# Mutating a minibinder against RecX

The target was the regulatory protein RecX from *Litorivicinus lipolyticus*.

Target sequence: MKAPPRDRMMGWLARREYGFDELVERGMRDLELTRPQSEAVVQRLTDDGLQCDQRFVESLIRSRVRKGQGPLKIRADLQSKGISDPVIRDALDAADVDWFELARHRLERKFGHQPVDDEPKEQARRLRFLAALGYPQSMAYALIKD

Starting binder sequence: MSKKEKEEKEEKDDLSFLLRIALFMATVSEEELKKEGVAKLVKEIKKFMKEYEKANPKERRKLIEKLKDKLEELDEE

In silico complex, binder last:
Amino acid sequence: MKAPPRDRMMGWLARREYGFDELVERGMRDLELTRPQSEAVVQRLTDDGLQCDQRFVESLIRSRVRKGQGPLKIRADLQSKGISDPVIRDALDAADVDWFELARHRLERKFGHQPVDDEPKEQARRLRFLAALGYPQSMAYALIKD
Amino acid sequence: MSKKEKEEKEEKDDLSFLLRIALFMATVSEEELKKEGVAKLVKEIKKFMKEYEKANPKERRKLIEKLKDKLEELDEE
Repeated sequence: MKAPPRDRMMGWLARREYGFDELVERGMRDLELTRPQSEAVVQRLTDDGLQCDQRFVESLIRSRVRKGQGPLKIRADLQSKGISDPVIRDALDAADVDWFELARHRLERKFGHQPVDDEPKEQARRLRFLAALGYPQSMAYALIKD
Repeated sequence: MSKKEKEEKEEKDDLSFLLRIALFMATVSEEELKKEGVAKLVKEIKKFMKEYEKANPKERRKLIEKLKDKLEELDEE
């Protein structure tokens, strides 16, 4: 006997926050619900406060910041989960992350403290590394020149 | 955001997390418990609940963050 869709989704929510669209999509995929069926279940969870896009966005940002991920990649991930640009912008601003310091820490962990003046190949490696993590090019350049 | 506003938000987020955990534990079925991933989840939550009952407020916040991190690790499996 299968657990009701609501109970299955609550197991997922116990592990982490979900966005509305993300939880709807998983209900369709993993529980084989039609979109209207999945939306109805998720809407009830939202009405009960168990699902909340704002908490999801804040939780994802905190998790990705702990992993050293940059703001461009975080923004892209949130966009792919259906979160609008104004909401993403406001949440990133509210998180009050020192992105420059975070990027610097990631460089030091990966490459140590060695200066790279007059080392174009090493400078390029560091720029590619930060770009892959989602840091803006201007920030990466500023860190290399420091 | 002021320090008071940050603390109130963290308290609301903690309560939401605890509510989700409590409702999951109240509704998880015996069929779901046969799944290894669900059994691990329930075991970690039960351990947390025992420690949480004894903890003071400062320790409780730390326990909540520790459980959130652990549950994210299980979700990645």

All structures and binding outcomes described here were computed predictions, not measurements.

## Candidate 1: L19F, T27D, E32Q and L41I

The predicted outcome of L19F, T27D, E32Q and L41I together was a loss of binding. In the starting binder, L19 and T27 of helix 1 lay against target L50 and D7. E32 of helix 2 formed a salt bridge with target R8, and L41 of helix 3 rested on target R15. The mutant could not be placed reliably on RecX. An aspartate beside D7 may have been repelled, but no mutation could be singled out.

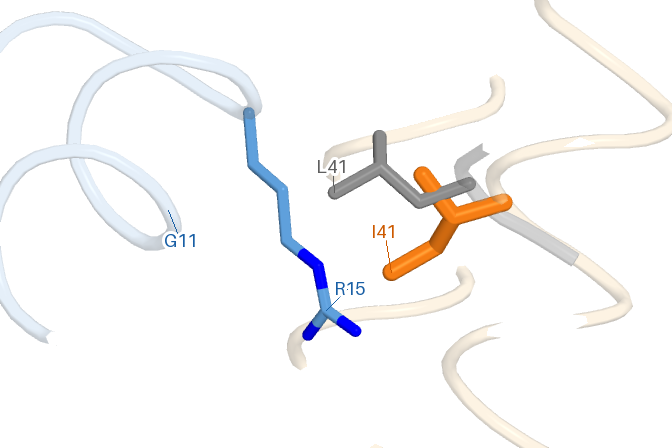
Binder mutation L41I near target G11 and R15, with the old side chain in gray, the new one in orange and target residues in blue. Each close-up shows one of several predicted models, with close polar atoms joined by dashes; only those that persist from model to model count as bonds in the text.

## Candidate 2: L19F

With L19F alone, the binder's predicted affinity fell below that of the starting design. Leucine had made a hydrophobic contact with target L50, whereas the phenylalanine variant had no dependable binding mode. The larger, rigid ring may not have fitted among the surrounding side chains.

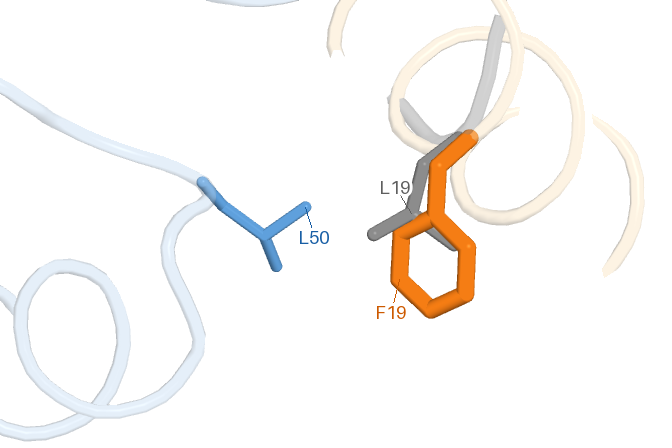
L19F beside target L50, with the variant laid onto the earlier design's pose.

## Candidate 3: K35E

Next came K35E, which neither raised nor lowered the modelled affinity appreciably. Binder K35, in the loop between helices 2 and 3, had placed its positive charge near target R8. Glutamate removed that pairing of like charges but found no lasting partner, and a salt bridge from binder E76 to target K67 disappeared. The mutation was not kept.

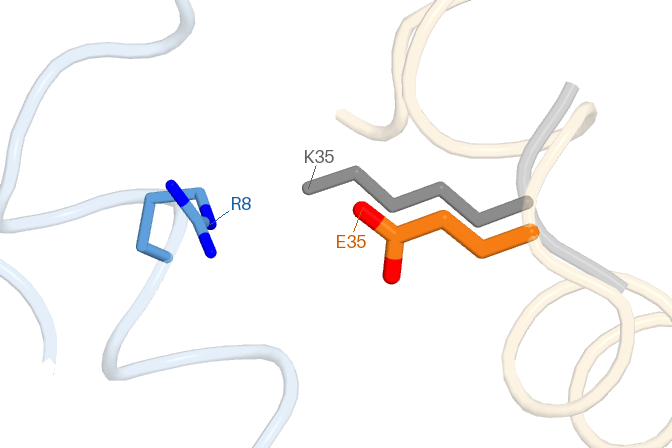
K35E and target R8.

## Candidate 4: V38R

The computed result of V38R was weaker binding. Binder V38, in helix 3, had only grazed target R15, and with arginine there the complex became uncertain. A long, positive side chain next to a target arginine could have caused both crowding and repulsion.

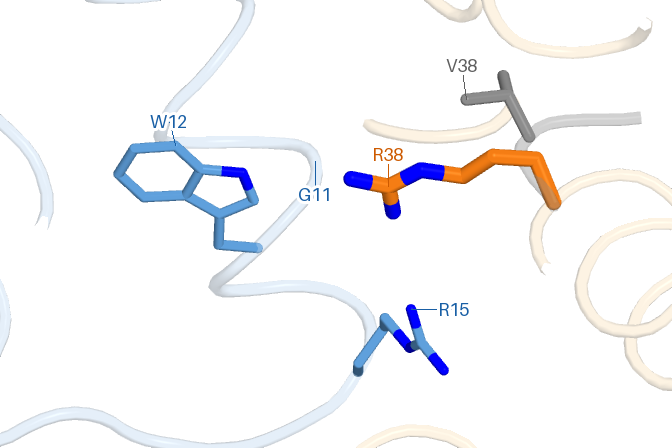
V38R with target G11, W12 and R15.

## Candidate 5: F24I

When the binder carried F24I, its expected affinity dropped. F24, in helix 1, had covered target G11 and A14, whose small size leaves room for a broad ring against the target helix. The isoleucine variant did not dock convincingly, perhaps because a smaller, β-branched side chain could not cover that surface.

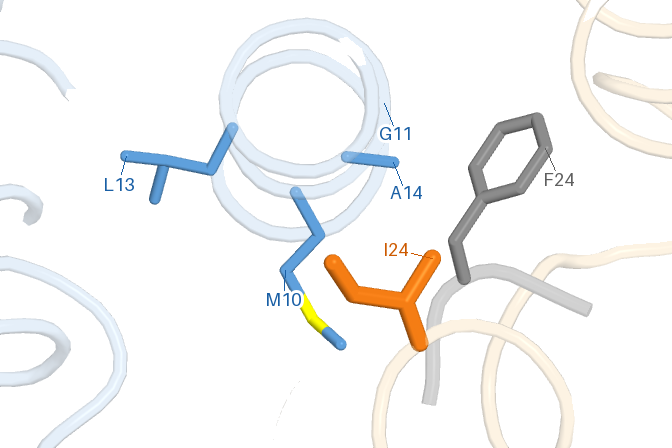
F24I with target M10, G11, L13 and A14.

## Candidate 6: K9I

K9I lowered the predicted affinity relative to the best design so far, which was still the starting one. Binder K9, early in helix 1, had formed a salt bridge with target E58. Isoleucine cannot pair with a charge, and the variant's placement was unreliable. Losing the bridge, or exposing a hydrophobic group on a polar surface, may have contributed.

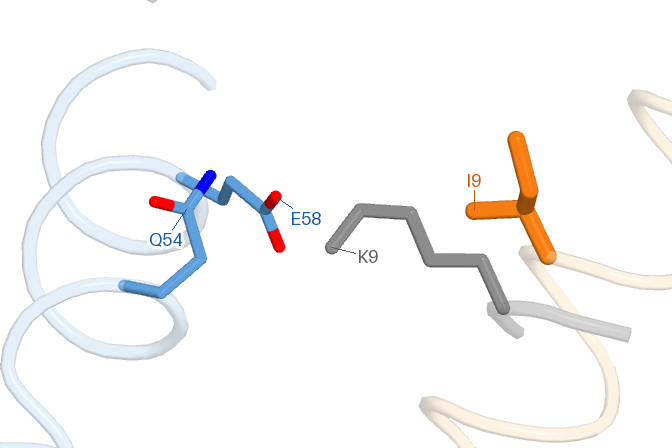
K9I with target Q54 and E58.

## Candidate 7: D69Q

The modelled outcome of D69Q was no real change in binding. Binder D69, in helix 4, had made a salt bridge with target R66, which the neutral glutamine only brushed. That bridge seemed to contribute little, as is common for charge pairs exposed to water. D69 was retained.

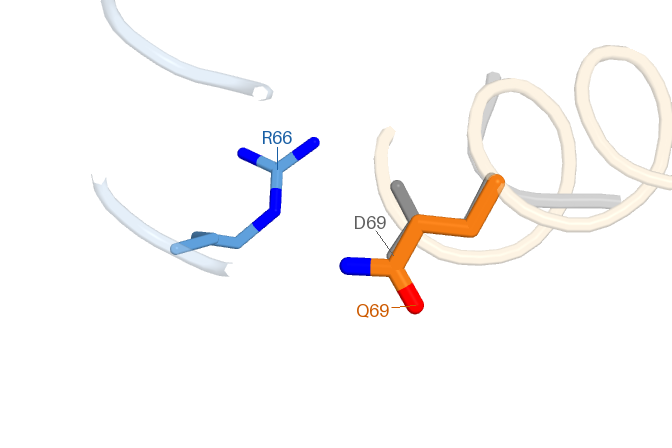
D69Q and target R66.

## Candidate 8: K9E, E31H, E32M and E72K

With K9E, E31H, E32M and E72K, the binder's computed affinity declined. Binder K9 and E32 had been paired with target E58 and R8. E31 in helix 2 had lightly touched target M1, and E72 in helix 4 had skimmed target R15, S59 and S63. No trustworthy complex emerged. The charge reversals could have set E9 against target E58 and K72 near target R15, but their effects were not separated from the others.

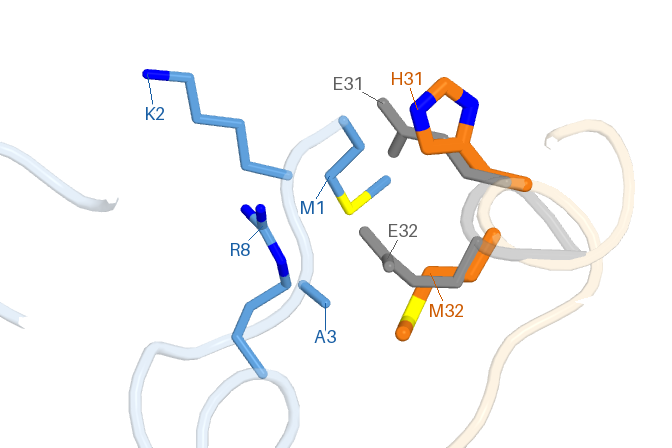
E32M and E31H with target M1, K2, A3 and R8, the variant laid onto the earlier design's pose.

## Candidate 9: L41E

L41E reduced the expected affinity relative to the best design so far. Binder L41 had leaned on target R15, so a glutamate might have formed a salt bridge, yet the variant found no well-defined position on RecX. One possible reason is that the site was too enclosed for a carboxylate, which is costly to strip of water.

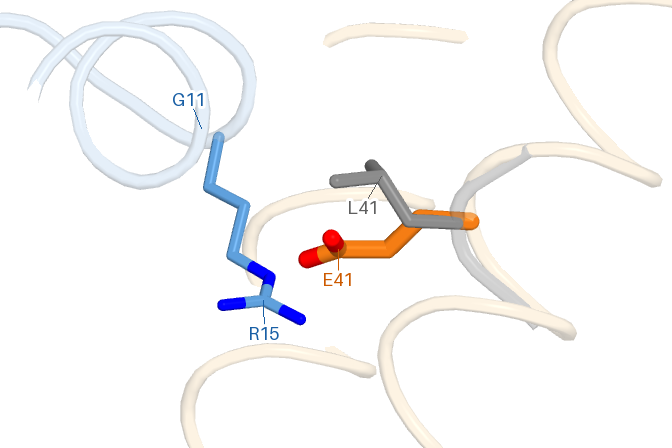
L41E with target G11 and R15, the variant laid onto the earlier design's pose.

## Candidate 10: R20K

The predicted effect of R20K was a loss of binding. Binder R20, in helix 1, had hydrogen-bonded to the backbone of target L13, lain against L13 and L50, and formed a salt bridge with E17, despite the nearby positive charge of target R55. Lysine preserved the charge but gave no credible complex. The site probably depended on arginine's reach and its flat guanidinium group, which can donate several hydrogen bonds.

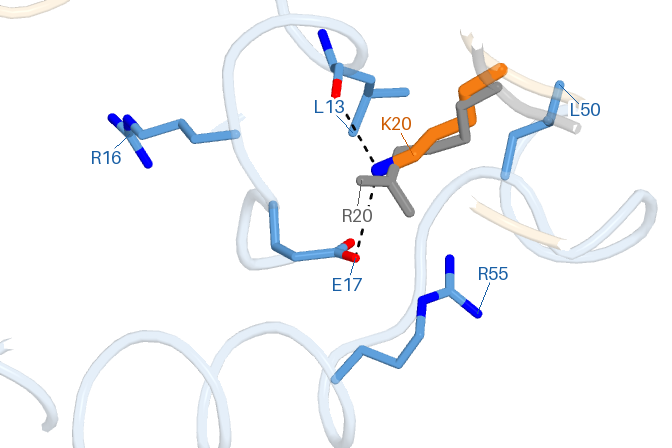
R20K with target L13, R16, E17, L50 and R55.

## Candidate 11: L19Y, R20D, L23Y and V38A

When the binder carried L19Y, R20D, L23Y and V38A, its modelled affinity fell, and its position on RecX was unresolved. Binder L19 had contacted target L50, and L23, a helical turn away, had contacted M10 and L50. Tyrosines may have crowded this patch, while aspartate replaced the partner of target E17 with a like charge. V38A shortened a side chain that scarcely reached target R15. Any of these could have contributed.

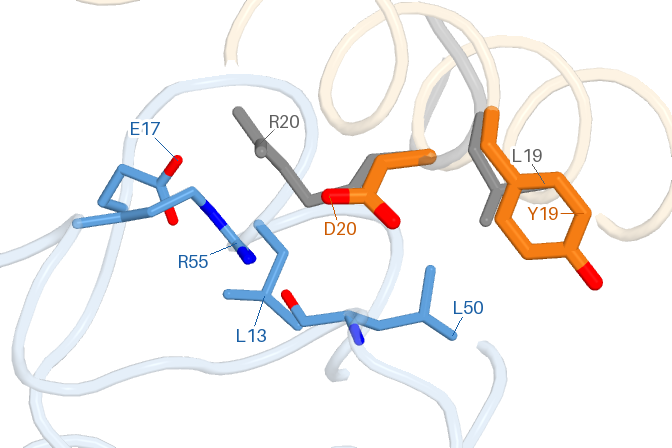
R20D and L19Y with target L13, E17, L50 and R55, the variant laid onto the earlier design's pose.

## Candidate 12: E32M

E32M on its own raised the predicted affinity. The binder gave up its salt bridge to target R8, and the methionine instead settled against target A3, D7 and R8. Charged residues have nonpolar stems, and a flexible hydrophobic side chain can use them as a packing surface.

Elsewhere, binder E31 gained a hydrogen bond to the backbone of target A3, and binder D75 gained a hydrogen bond to Y18 and a salt bridge with R26. Binder S16 no longer packed against target R55. This became the best design so far, and the result suggested that the other mutations had caused the loss in candidate 8.

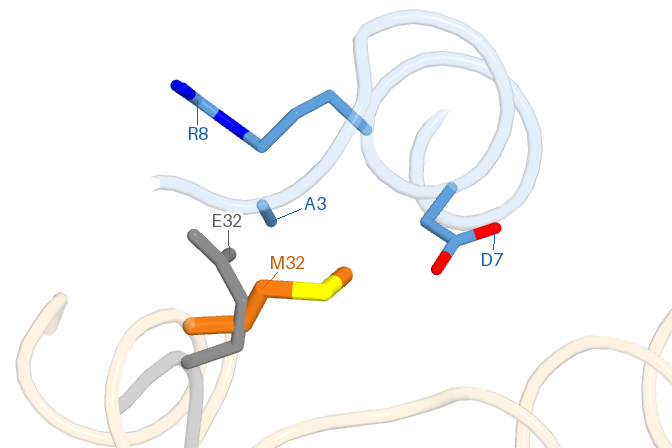
E32M with target A3, D7 and R8.

## Candidate 13: L71Q

The computed outcome of L71Q, made on the M32 design, was a large loss of binding. Binder L71, in helix 4, had pressed against target R15. With glutamine, no reliable arrangement of the two proteins was found. The leucine probably gave the arginine's stem a nonpolar support, and may also have helped hold the binder's helices together.

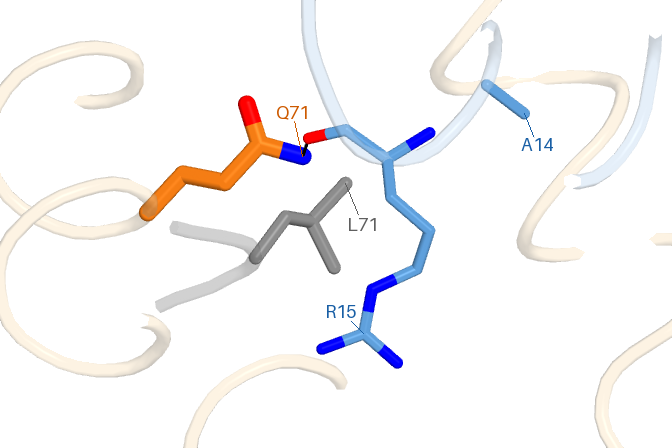
L71Q with target A14 and R15.

## Candidate 14: K6M, R20G, E65D and E72R

With K6M, R20G, E65D and E72R, the binder's expected affinity fell sharply and its docking became uncertain. Binder K6 in helix 1 had no consistent target partner. In helix 4, E65 had just reached target R66, and E72 had hydrogen-bonded to target S63. R20G was a likely contributor, since glycine removed the side chain that engaged target L13 and E17 and also tends to destabilize helices, but it was not tested alone.

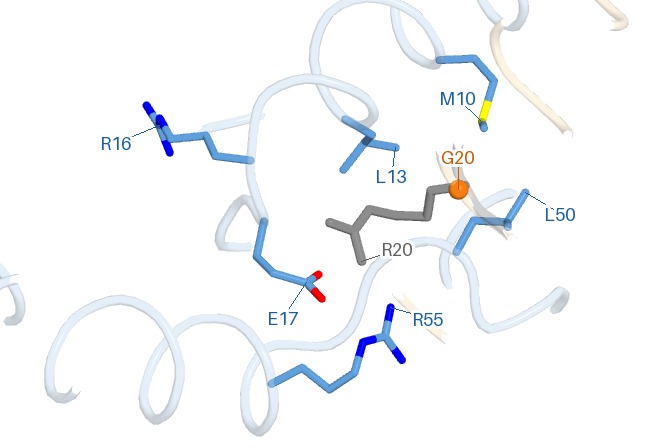
R20G with target M10, L13, R16, E17, L50 and R55, the variant laid onto the earlier design's pose.

## Candidate 15: F24M

F24M greatly lowered the modelled affinity relative to the best design so far. The binder's ring had spanned target M10, G11 and A14, and the methionine variant lacked a convincing binding mode. Together with F24I, this suggested that hydrophobicity was not enough here and that a flat, rigid shape mattered.

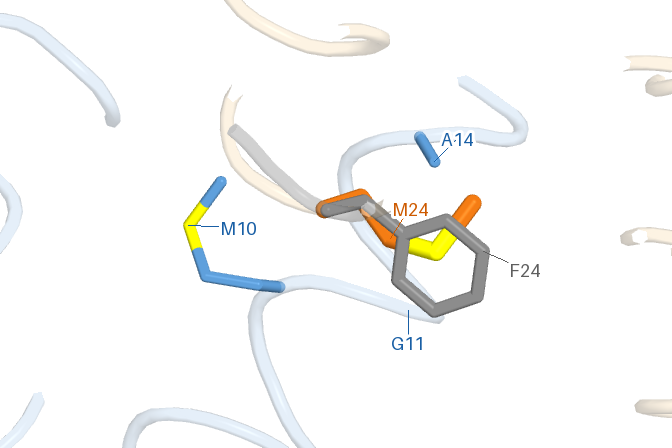
F24M with target M10, G11 and A14, the variant laid onto the earlier design's pose.

## Candidate 16: E31K

The predicted result of E31K was much weaker binding. In the M32 design, binder E31 lay along target K2 and hydrogen-bonded to the backbone of A3. The lysine variant could not be positioned with confidence. Lysine cannot accept a hydrogen bond from a backbone NH, and it may have been repelled by the target's positive N-terminal end.

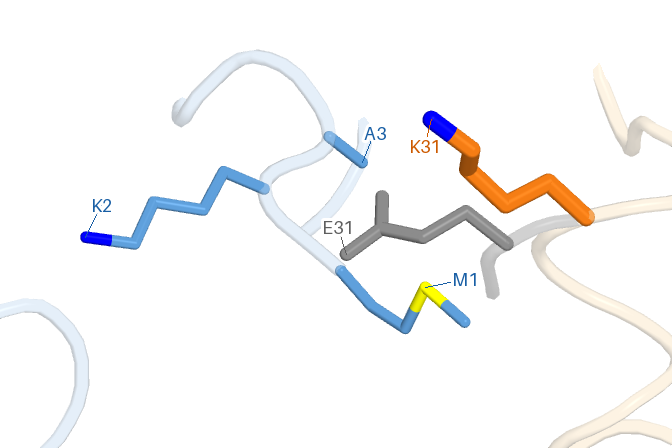
E31K with target M1, K2 and A3.

## Candidate 17: R20N, F24L, E72D and E76D

When the binder carried R20N, F24L, E72D and E76D, its computed affinity dropped steeply, with no dependable complex. Every mutation made a side chain smaller. Binder R20 had engaged target L13 and E17, F24 had covered M10, G11 and A14, E72 had bonded to S63, and E76 in the final loop had grazed K67. The earlier single mutations pointed to positions 20 and 24, although this candidate could not apportion the loss.

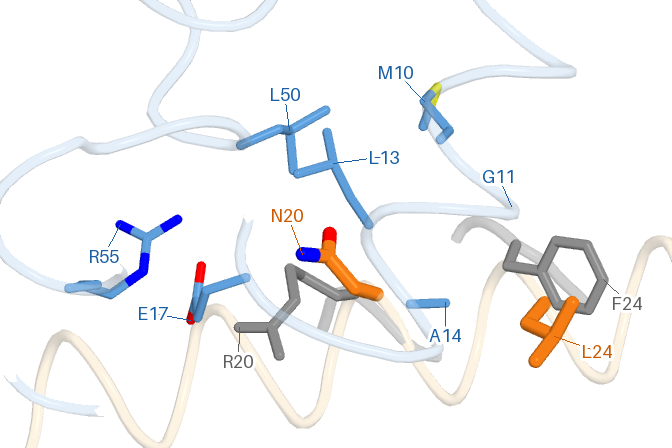
R20N and F24L with target M10, G11, L13, A14, E17, L50 and R55.

## Candidate 18: L41Q

L41Q raised the predicted affinity by a large margin over the best design so far. Binder L41 had only packed against target G11 and R15. Glutamine still lay against R15, and added hydrogen bonds to that residue and to the backbone of G11. Binder E72 also came to rest on target R16.

A neutral amide can both donate and accept hydrogen bonds, whereas a carboxylate cannot donate one to a backbone carbonyl. This may explain the contrast with L41E, though that mutation was made before M32 was present. Q41 was carried forward with M32.

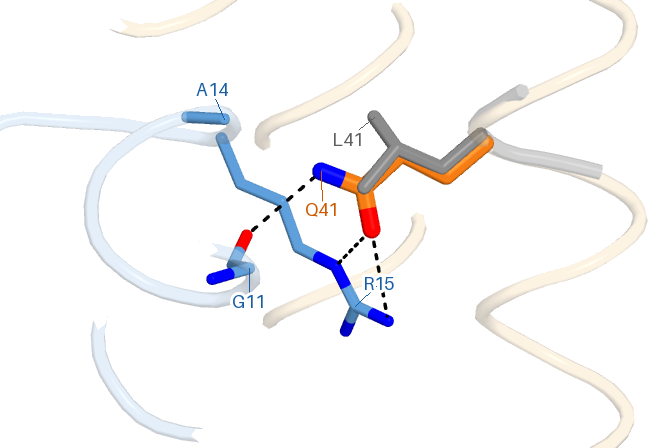
L41Q with target G11, A14 and R15.

## Candidate 19: L19F, L23A, T27V and K35E

The modelled outcome of L19F, L23A, T27V and K35E together was a gain in binding, and all were kept. Binder L19 had by now only skimmed target L50, while F19 packed against it, and the smaller A23 maintained its own contact with L50. T27 had hardly touched target D7, whereas V27 lay against D7 and M10. K35 had rested on the like-charged target R8, with which E35 formed a salt bridge.

The backbones of binder G37 and L74 gained hydrogen bonds to target R15, and binder D75 settled against R16. The bridge from binder K9 to target E58 was lost, so it was evidently dispensable in this setting.

Alone in the starting design, L19F had lowered predicted binding and K35E had changed little. Alanine at position 23 may have made room for the ring, but the background had also changed, and no single mutation could be credited.

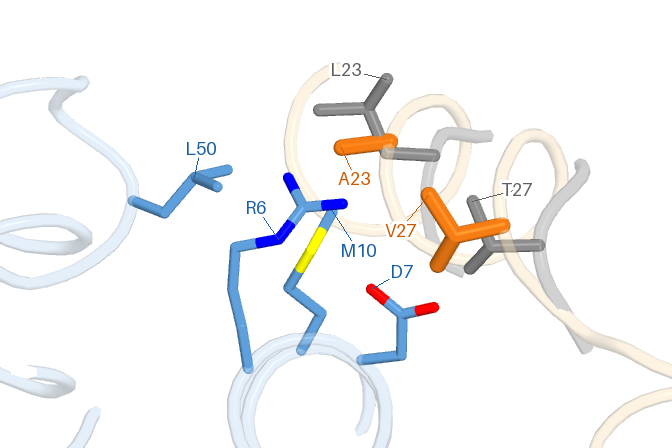
T27V and L23A with target R6, D7, M10 and L50.

## The resulting design

Candidate 19 was the best design overall, carrying L19F, L23A, T27V, E32M, K35E and L41Q. Its predicted binding was far better than that of the starting design, and its interface was modelled with confidence.

Final binder sequence: MSKKEKEEKEEKDDLSFLFRIAAFMAVVSEEMLKEEGVAKQVKEIKKFMKEYEKANPKERRKLIEKLKDKLEELDEE

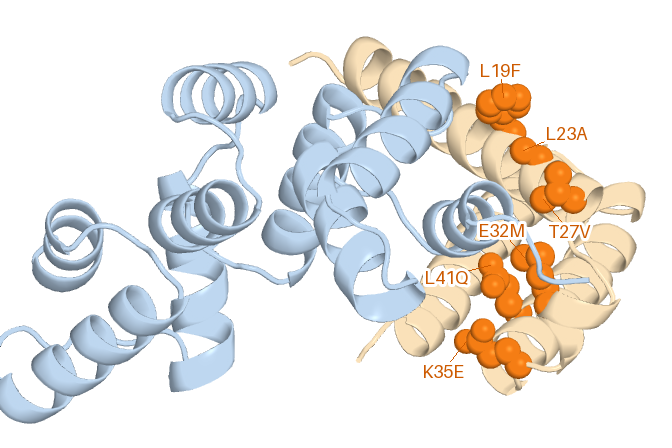
The final complex, with the target in pale blue, the binder in pale orange and the side chains that differ from the start as orange spheres.

## What the predictions favored against RecX

On binder helix 1, the predictions favored arginine at position 20, engaging target L13 and E17, and phenylalanine at 24, covering M10, G11 and A14. Even conservative replacements fared poorly at both. Nonpolar F19, A23 and V27 suited the surface around target L50, M10 and D7 as a set, while phenylalanine at 19 without the other changes was disfavored.

Near the target's N-terminal end, the models favored glutamate at binder position 31 for the backbone of A3, and methionine at 32 for packing against A3, D7 and R8. Glutamate at 35 paired with R8 only in the final combination.

Target R15 was best served by a mixture of neutral hydrogen bonding from binder Q41, nonpolar support from L71, and backbone bonds from G37 and L74. Nearby, binder D75 engaged target R16, Y18 and R26.

The predictions argued against positive side chains at binder positions 31 and 38, glutamate at 41, glutamine at 71 and isoleucine at 9. Salt bridges alone were a poor guide, since the one at binder position 69 made little difference and the one at 32 was better exchanged for packing.